User: The target is the toxin CcdB: MARFDIYPNPIEPDRADFPFVLEIQSDLLYQFAERVCVPLARPGAFPGMTARFNPAIVVSHHTVHLHPLGIAVFLQSELRQSCNSAKAQMLEIETALDMLLRGY
The starting minibinder is: SRDLLLEWARDIVRLARTSKSDAELRRGLRRATEEFIRAFREQAAEPGSALTPADTEEVVSIFERNFEKNLDKFKRLRRNIRARQ

Modelled complex:
């Protein structure tokens, strides 16, 4: 389990609009049961989506968008086998998170 | 500078571990949401912020609209934590 790993959203009713979640905690926290995740949204899943705050991530030929304001916490046991990783897009993800979280 | 989303996530975990009722969870989430919104507005108003006033109000609006969905996720987290104890 690693930072920027992508999992099926554990909340089944949410999967229509938010099929995946992205783990944003550092690997140094992997021994804790709680994992901090950000949903990955289908285009149009919520109003006000912008490229600046909701950068696109490609997952197995699907385009989804980071939704930092949907941040949630899951137990490690709820996160099924990782289906992909967004590590190749780390800079874009970190830029969006930093903008919303730290104002830079 | 502060990492507001991680602070909010830590509050959510603490509340999920300590709250004894759905009413306690709701009150805790309301306070945490209000604290996030207040801190976010203060941070967005600082000199050098990349956020416009319109950006700020859109973020606040999203967090407010998400309250009930967040409460459902928070109830779910609490149930899952309890099931492991």
């Amino acid at each position: 389990m690693a930072r920027f790993d992508i999992y099926p959203n554990p909340i089944e009713p949410d999967r229509a609009d938010f099929p995946f979640v992205l783990e944003i905690q550092s690997d140094l926290l992997y021994q804790f049961a709680e994992r901090v995740c950000v949903p990955l949204a289908r285009p149009g899943a919520f109003p006000g989506m912008t490229a600046r705050f909701n950068p696109a991530i490609v997952v197995s030929h699907h385009t989804v968008h980071l939704h930092p304001l949907g941040i949630a916490v899951f137990l490690q046991s709820e996160l099924r086998q990782s289906c992909n990783s967004a590590k190749a897009q780390m800079l874009e993800i970190e830029t969006a998170l930093d903008m919303l979280l730290r104002g830079y | 500078s502060r990492d507001l989303l991680l602070e909010w996530a830590r509050d959510i975990v603490r509340l999920a571990r300590t709250s004894k009722s759905d009413a306690e969870l709701r009150r805790g989430l309301r306070r945490a949401t209000e604290e996030f919104i207040r801190a976010f507005r203060e941070q967005a108003a600082e000199p050098g912020s990349a956020l416009t006033p319109a950006d700020t109000e859109e973020v606040v609006s999203i967090f407010e609209r998400n309250f009930e969905k967040n409460l459902d996720k928070f109830k779910r987290l609490r149930r899952n934590i309890r099931a492991r104890q």

Reply: All structures and outcomes here are computed predictions, and none has been tested by experiment.

User: How does R10L in the binder change affinity for the target?

Reply: Predicted affinity stays about the same. R10 has no stable partner, while L10 rests against target L29. That added hydrophobic contact brings no clear benefit, so the starting design remains the incumbent.

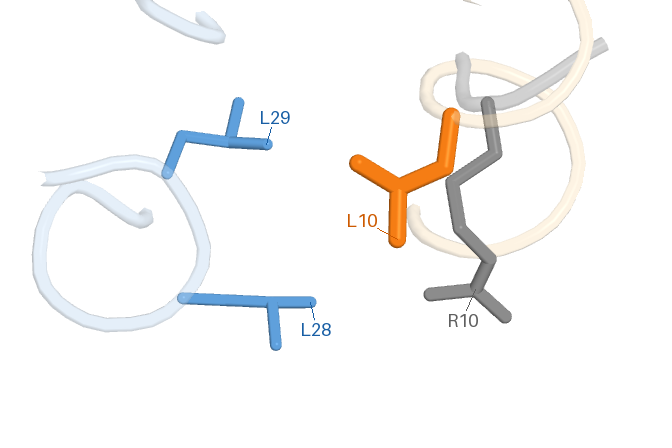
R10L is shown near target L28 and L29, with the old side chain gray, the new one orange and target residues blue. These views use one predicted model apiece and draw its polar contacts as dashes; the text counts only contacts that most of the models share.

User: If we swap in F40M/Q43I, does the binder hold on any differently?

Reply: Yes, it is predicted to lose some hold. In helix 2, M40 only grazes target L100, where F40 sits snugly. Isoleucine's side chain cannot make Q43's hydrogen bond to the backbone of target L101. Either loss could matter, and neither replacement is kept.

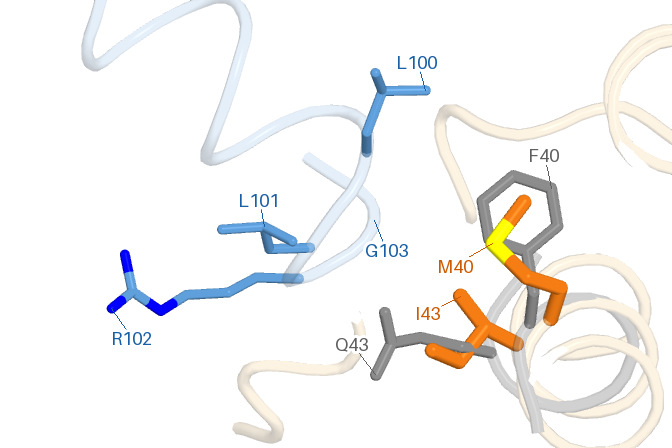
F40M and Q43I are shown with target L100, L101, R102 and G103.

User: Would S1Q/K73W beat the incumbent at binding?

Reply: No, it is expected to fall far short. Q1 still touches target Y104. In helix 3, W73 keeps lysine's contact with target I11 and adds P39, A72 and F74, but binder R76 loses its hydrogen bond to the target P10 backbone. The bulky ring may disturb its neighbours, though its effect is not isolated.

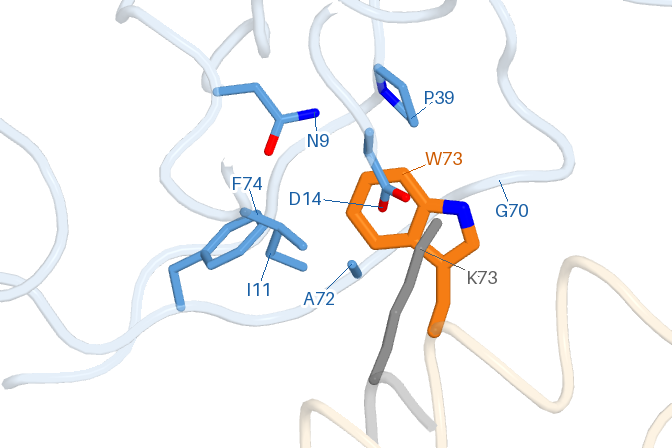
K73W is shown with target I11, P39, A72 and F74.

User: If R10L/E58Y were made, would it lose grip?

Reply: No, its predicted grip tightens. E58 in helix 3 only skims the target, whereas Y58 lies against target G48 and F53 and hydrogen-bonds to that glycine's backbone. Since R10L alone changes little, the tyrosine probably supplies the gain. This candidate becomes the incumbent, with both replacements.

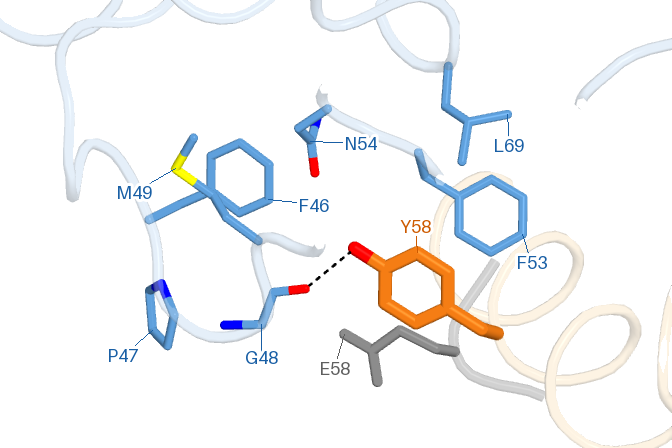
E58Y is shown with target P47, G48 and F53.

User: What does L5Y/R76Q do to affinity?

Reply: It lowers predicted affinity sharply. In helix 1, Y5 retains leucine's contacts with target I71 and L101 but loses P68. Q76 gives up everything R76 provides: a salt bridge to target E78, a backbone hydrogen bond to P10, and contact with P10 and I11. Either replacement could be responsible.

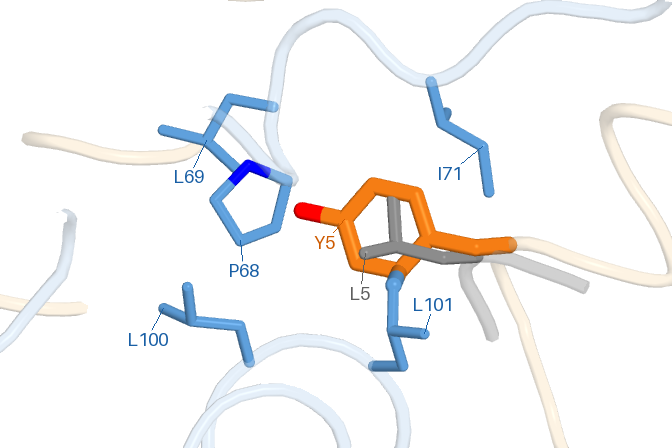
L5Y is shown with target P68, I71 and L101.

User: Does the binder hold on any differently with K73N?

Reply: Not really; the modelled hold is much as before. The shorter asparagine mostly withdraws from target I11, while binder K69 gains a salt bridge to target D14, and binder R76 trades a backbone hydrogen bond at target P10 for one at V73. These shifts may cancel out. The incumbent stays.

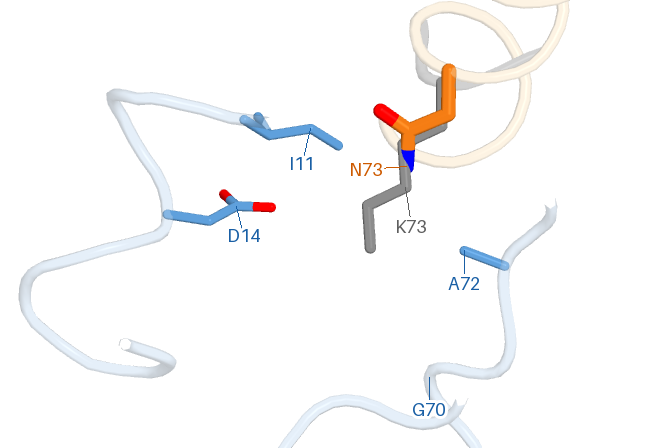
K73N is shown with target I11 and D14.

User: Assuming D55R/R76K were built, would it outdo the incumbent?

Reply: No, its predicted binding is far weaker. D55R turns a salt bridge with target R52 into a pairing of like charges, and binder Y58 loses its hold on target G48 and F53. K76 stays positive but hardly reaches target E78, perhaps for want of arginine's longer, branched tip. Both replacements plausibly contribute.

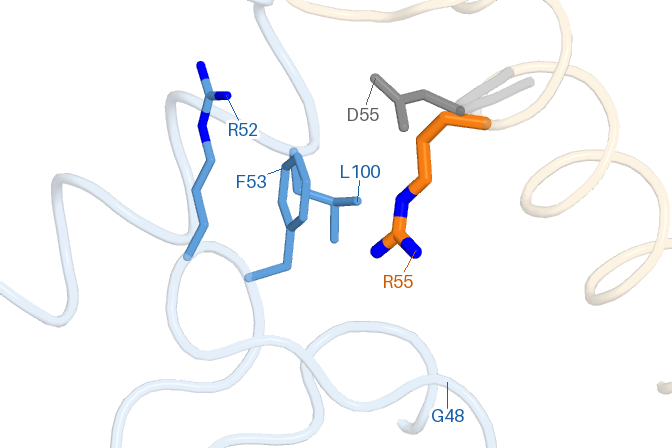
D55R is shown with target G48, R52 and F53.

User: Would L5Y/R76E loosen the grip?

Reply: Yes, it is predicted to loosen greatly. No reliable bound arrangement emerges, so contacts cannot explain the result. Glutamate at binder position 76 might repel target E78, but that is chemical inference, and L5Y is present too.

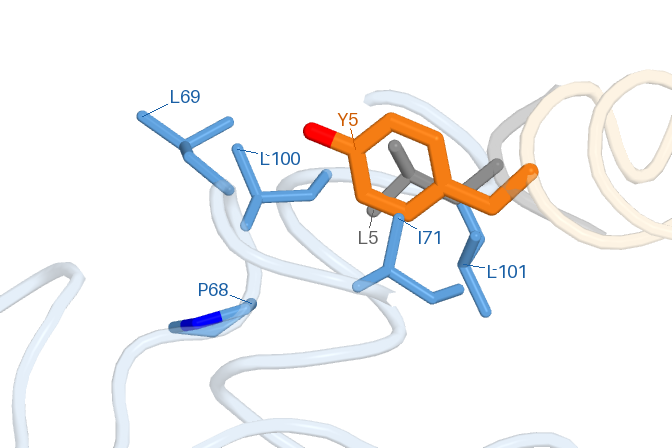
L5Y is shown with target P68, L69, I71 and L101.

User: How does R17H/L77K affect affinity?

Reply: Computed affinity drops steeply. H17 in helix 1 touches target F32 but has only a hydrogen bond to E34 in place of arginine's salt bridge. K77 in helix 3 bonds to the target V73 backbone yet abandons leucine's contacts with F74 and L75. A charged side chain probably suits that hydrophobic strand poorly, although the two effects are not separated.

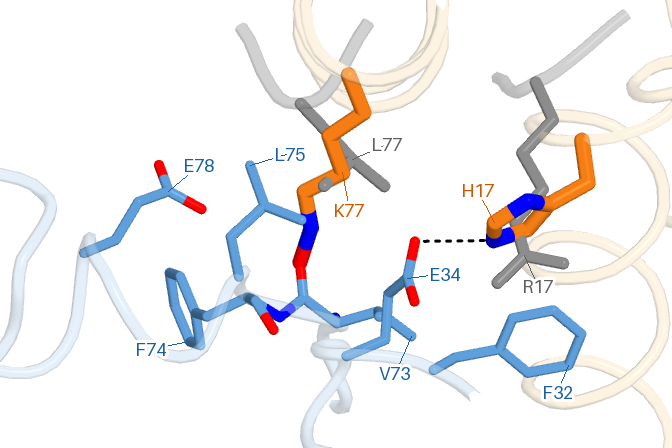
R17H and L77K are shown with target F32, E34, V73, F74 and L75.

User: If we swap in I62Y, does the hold change?

Reply: Yes, the binder is predicted to hold on better. Y62 in helix 3 preserves isoleucine's contact with target L69 and also reaches H67, leaning on it and forming a hydrogen bond. A longer side chain with a polar tip seems to suit this mixed surface, despite some contacts lost elsewhere. I62Y joins the incumbent.

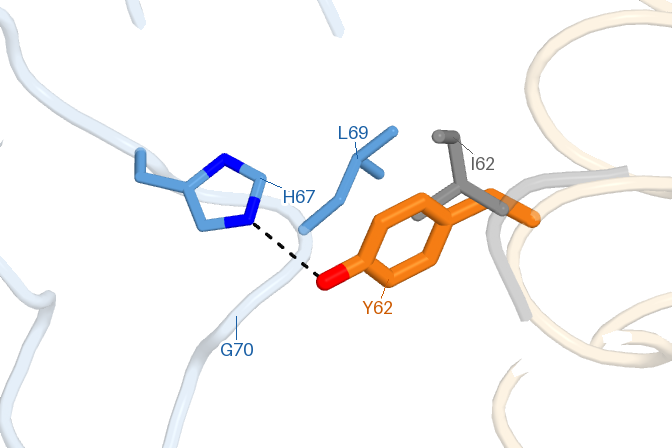
I62Y is shown with target H67, L69 and G70.

User: Would L77A/R84V bind better than this incumbent?

Reply: No, it is expected to fall short. Alanine is too small to cover target V73, F74 and L75 as L77 does. Binder V84 and I81 both settle against target L75, but apparently do not compensate.

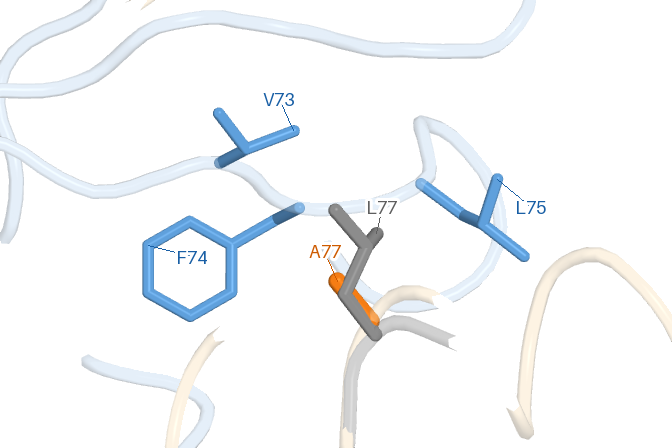
L77A is shown with target V73, F74 and L75.

User: Would a binder carrying V13Y/G48L lose grip?

Reply: No, its modelled grip is about the same. Y13 in helix 1 keeps valine's contacts with target E34 and V73 and hydrogen-bonds to E34, but binder R17 loses its salt bridge there, possibly an even trade. The binder's loop position 48 stays marginal to the interface. Neither replacement is kept.

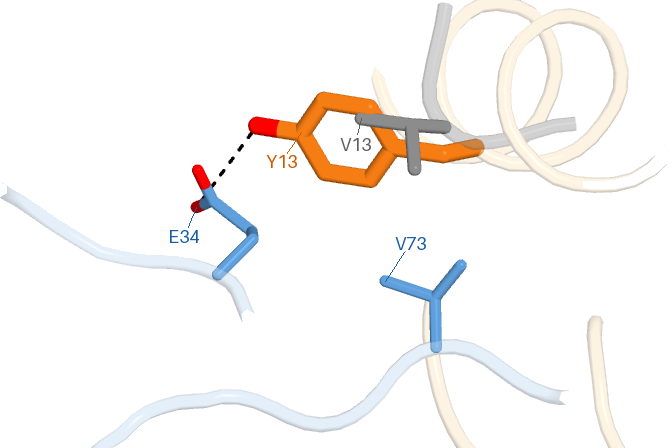
V13Y is shown with target E34 and V73.

User: How does L51Y/D55Y change affinity?

Reply: It lowers predicted affinity. Y51, in the binder's loop, gains hydrogen bonds to the backbone of target M99 and L100. Y55 touches target F53 and L100 but forfeits the salt bridge to R52, and binder Y58 lets go of target G48 and F53. The new contacts seem worth less than those displaced.

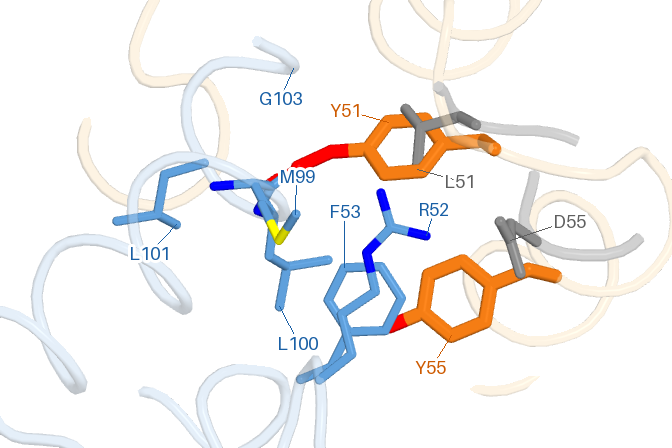
L51Y and D55Y are shown with target R52, F53, M99 and L100.

User: With I12G/R84E, does the binder hold on any differently?

Reply: Yes, its predicted hold improves. Near the end of helix 3, R84 only brushes the target, whereas E84 rests on target L75 and hydrogen-bonds to S77. Binder position 12 has no lasting target contact before or after, though glycine could alter helix 1 indirectly, so the credit cannot be assigned. Both replacements enter the incumbent.

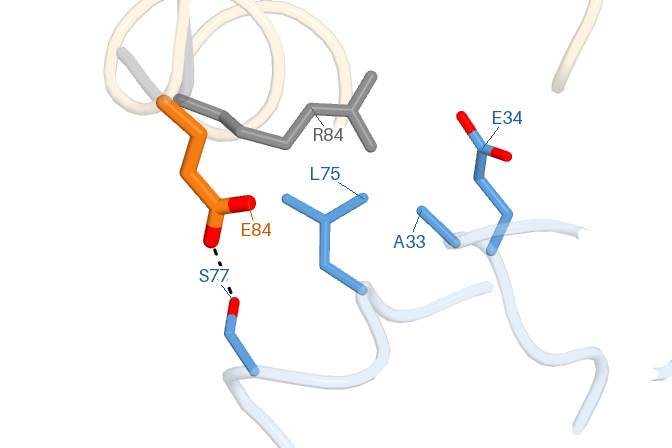
R84E is shown with target A33, L75 and S77.

User: If built, would S1G/E84A beat the incumbent?

Reply: Probably not; they are predicted to be even. G1 exchanges serine's contacts with target R102 and Y104 for a hydrogen bond from its backbone to R102. A84 loses target L75 and S77, which suggests that E84's contacts are dispensable or offset here. The incumbent stands.

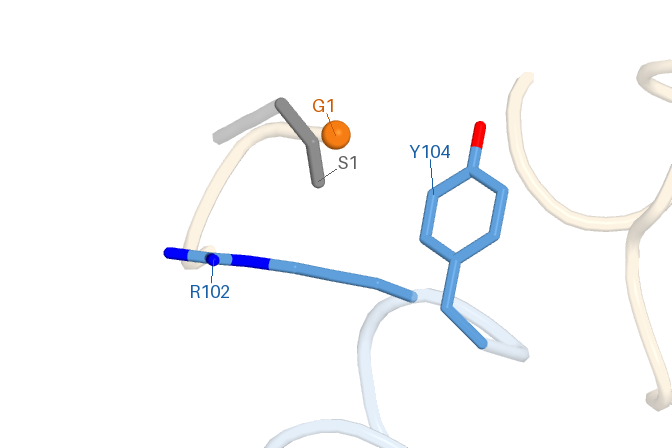
S1G is shown with target R102 and Y104.

User: Would Q43M cost the binder any grip?

Reply: No, the computed grip stays about level. Methionine loses glutamine's hydrogen bond to the target L101 backbone but lies along L101 and R102. Nonpolar contact may substitute for the polar one. The incumbent keeps Q43.

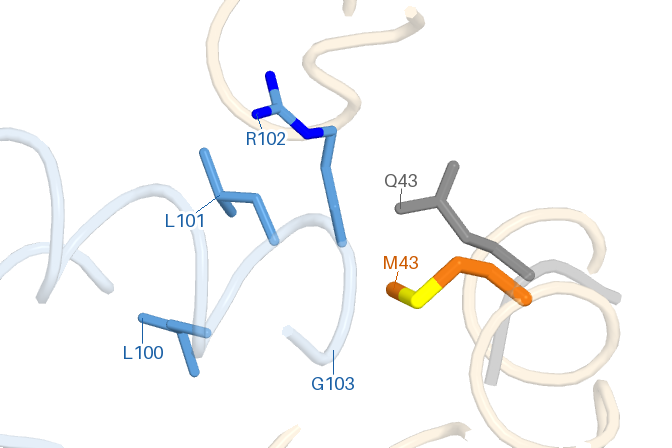
Q43M is shown with target L101 and R102.

User: What happens to affinity with F40M/L51S?

Reply: It is predicted to change little. M40 loses phenylalanine's contact with target L101, and S51 scarcely meets target G103, which L51 rests against. Neither contact appears essential. This hints that Q43I drives the F40M/Q43I loss, though the surrounding sequence differs. The candidate is not adopted.

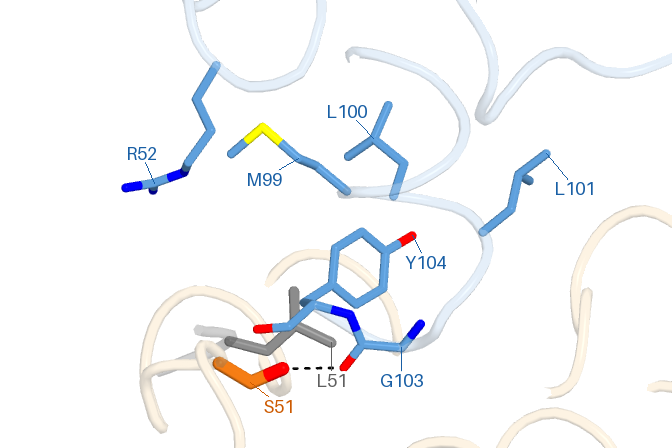
L51S is shown with target L100, L101 and G103.

User: Does swapping in V13L/K69R alter the hold?

Reply: Not appreciably, in the prediction. L13 touches target E34 and V73 just as valine does, and neither lysine nor arginine at binder position 69 has a steady partner. Both replacements conserve the chemistry, and the incumbent stays.

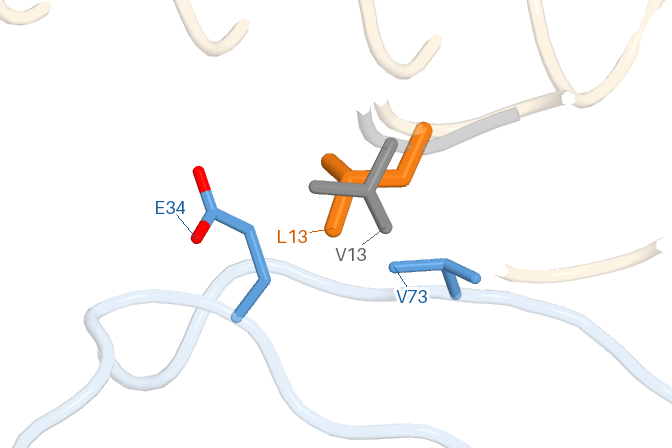
V13L is shown with target E34 and V73.

User: Would S1G/V13A bind better than the incumbent?

Reply: Probably not; the two are expected to tie. G1 again bonds through its backbone to target R102. A13 keeps target V73 but loses E34, while binder R17 settles against target F32 and E34, perhaps making up the difference. Neither replacement is kept.

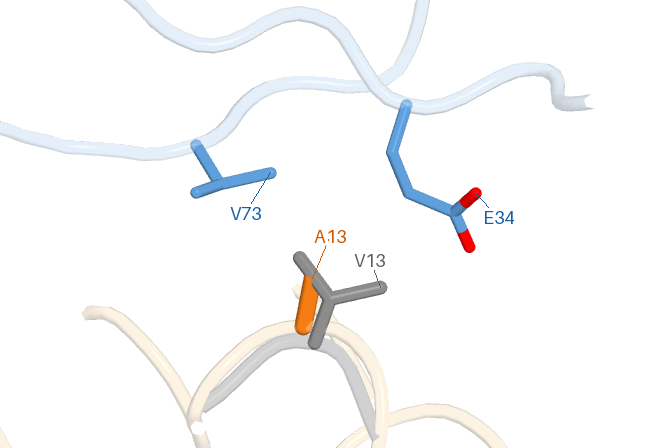
V13A is shown with target E34 and V73.

User: Which design is best overall?

Reply: The incumbent carrying R10L/I12G/E58Y/I62Y/R84E, which is predicted to bind far better than the start and has a confidently modelled interface.
Its sequence is: SRDLLLEWALDGVRLARTSKSDAELRRGLRRATEEFIRAFREQAAEPGSALTPADTEYVVSYFERNFEKNLDKFKRLRRNIRAEQ

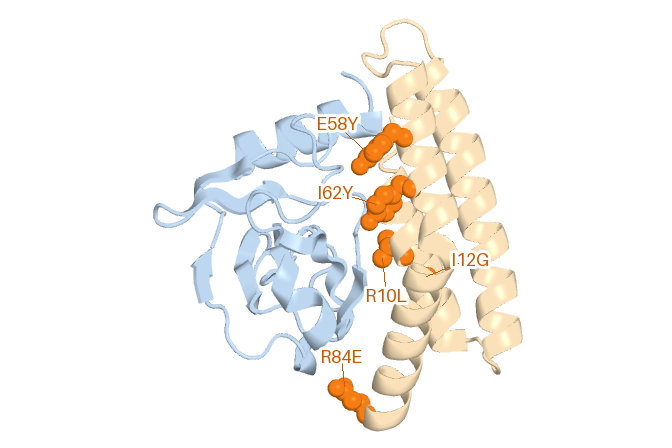
The whole final complex is shown with the target pale blue, the binder pale orange and side chains that differ from the start as orange spheres.

User: What does this target want from a binder?

Reply: The predictions favor tyrosines at binder positions 58 and 62, whose rings cover target F53 and L69 while their hydroxyls reach the target's G48 backbone and H67. These have the clearest support.

Paired replacements suggest keeping the binder's charged anchors: D55 opposite target R52, R76 opposite target E78 and, less certainly, R17 opposite target E34. They also favor leucine at binder position 77, against target V73 and L75, and possibly at position 5, against target P68, I71 and L101. Binder G12 and E84 are favored as a pair, for unclear reasons, while positions 1 and 13 tolerate variety.

The predictions disfavor candidates that remove binder D55 or R76, shrink or charge position 77, or put large aromatics at 5 or 73, although each of those changes comes with a second replacement. Extra contacts alone do not ensure better predicted binding; they seem to help most when the existing anchors stay in place.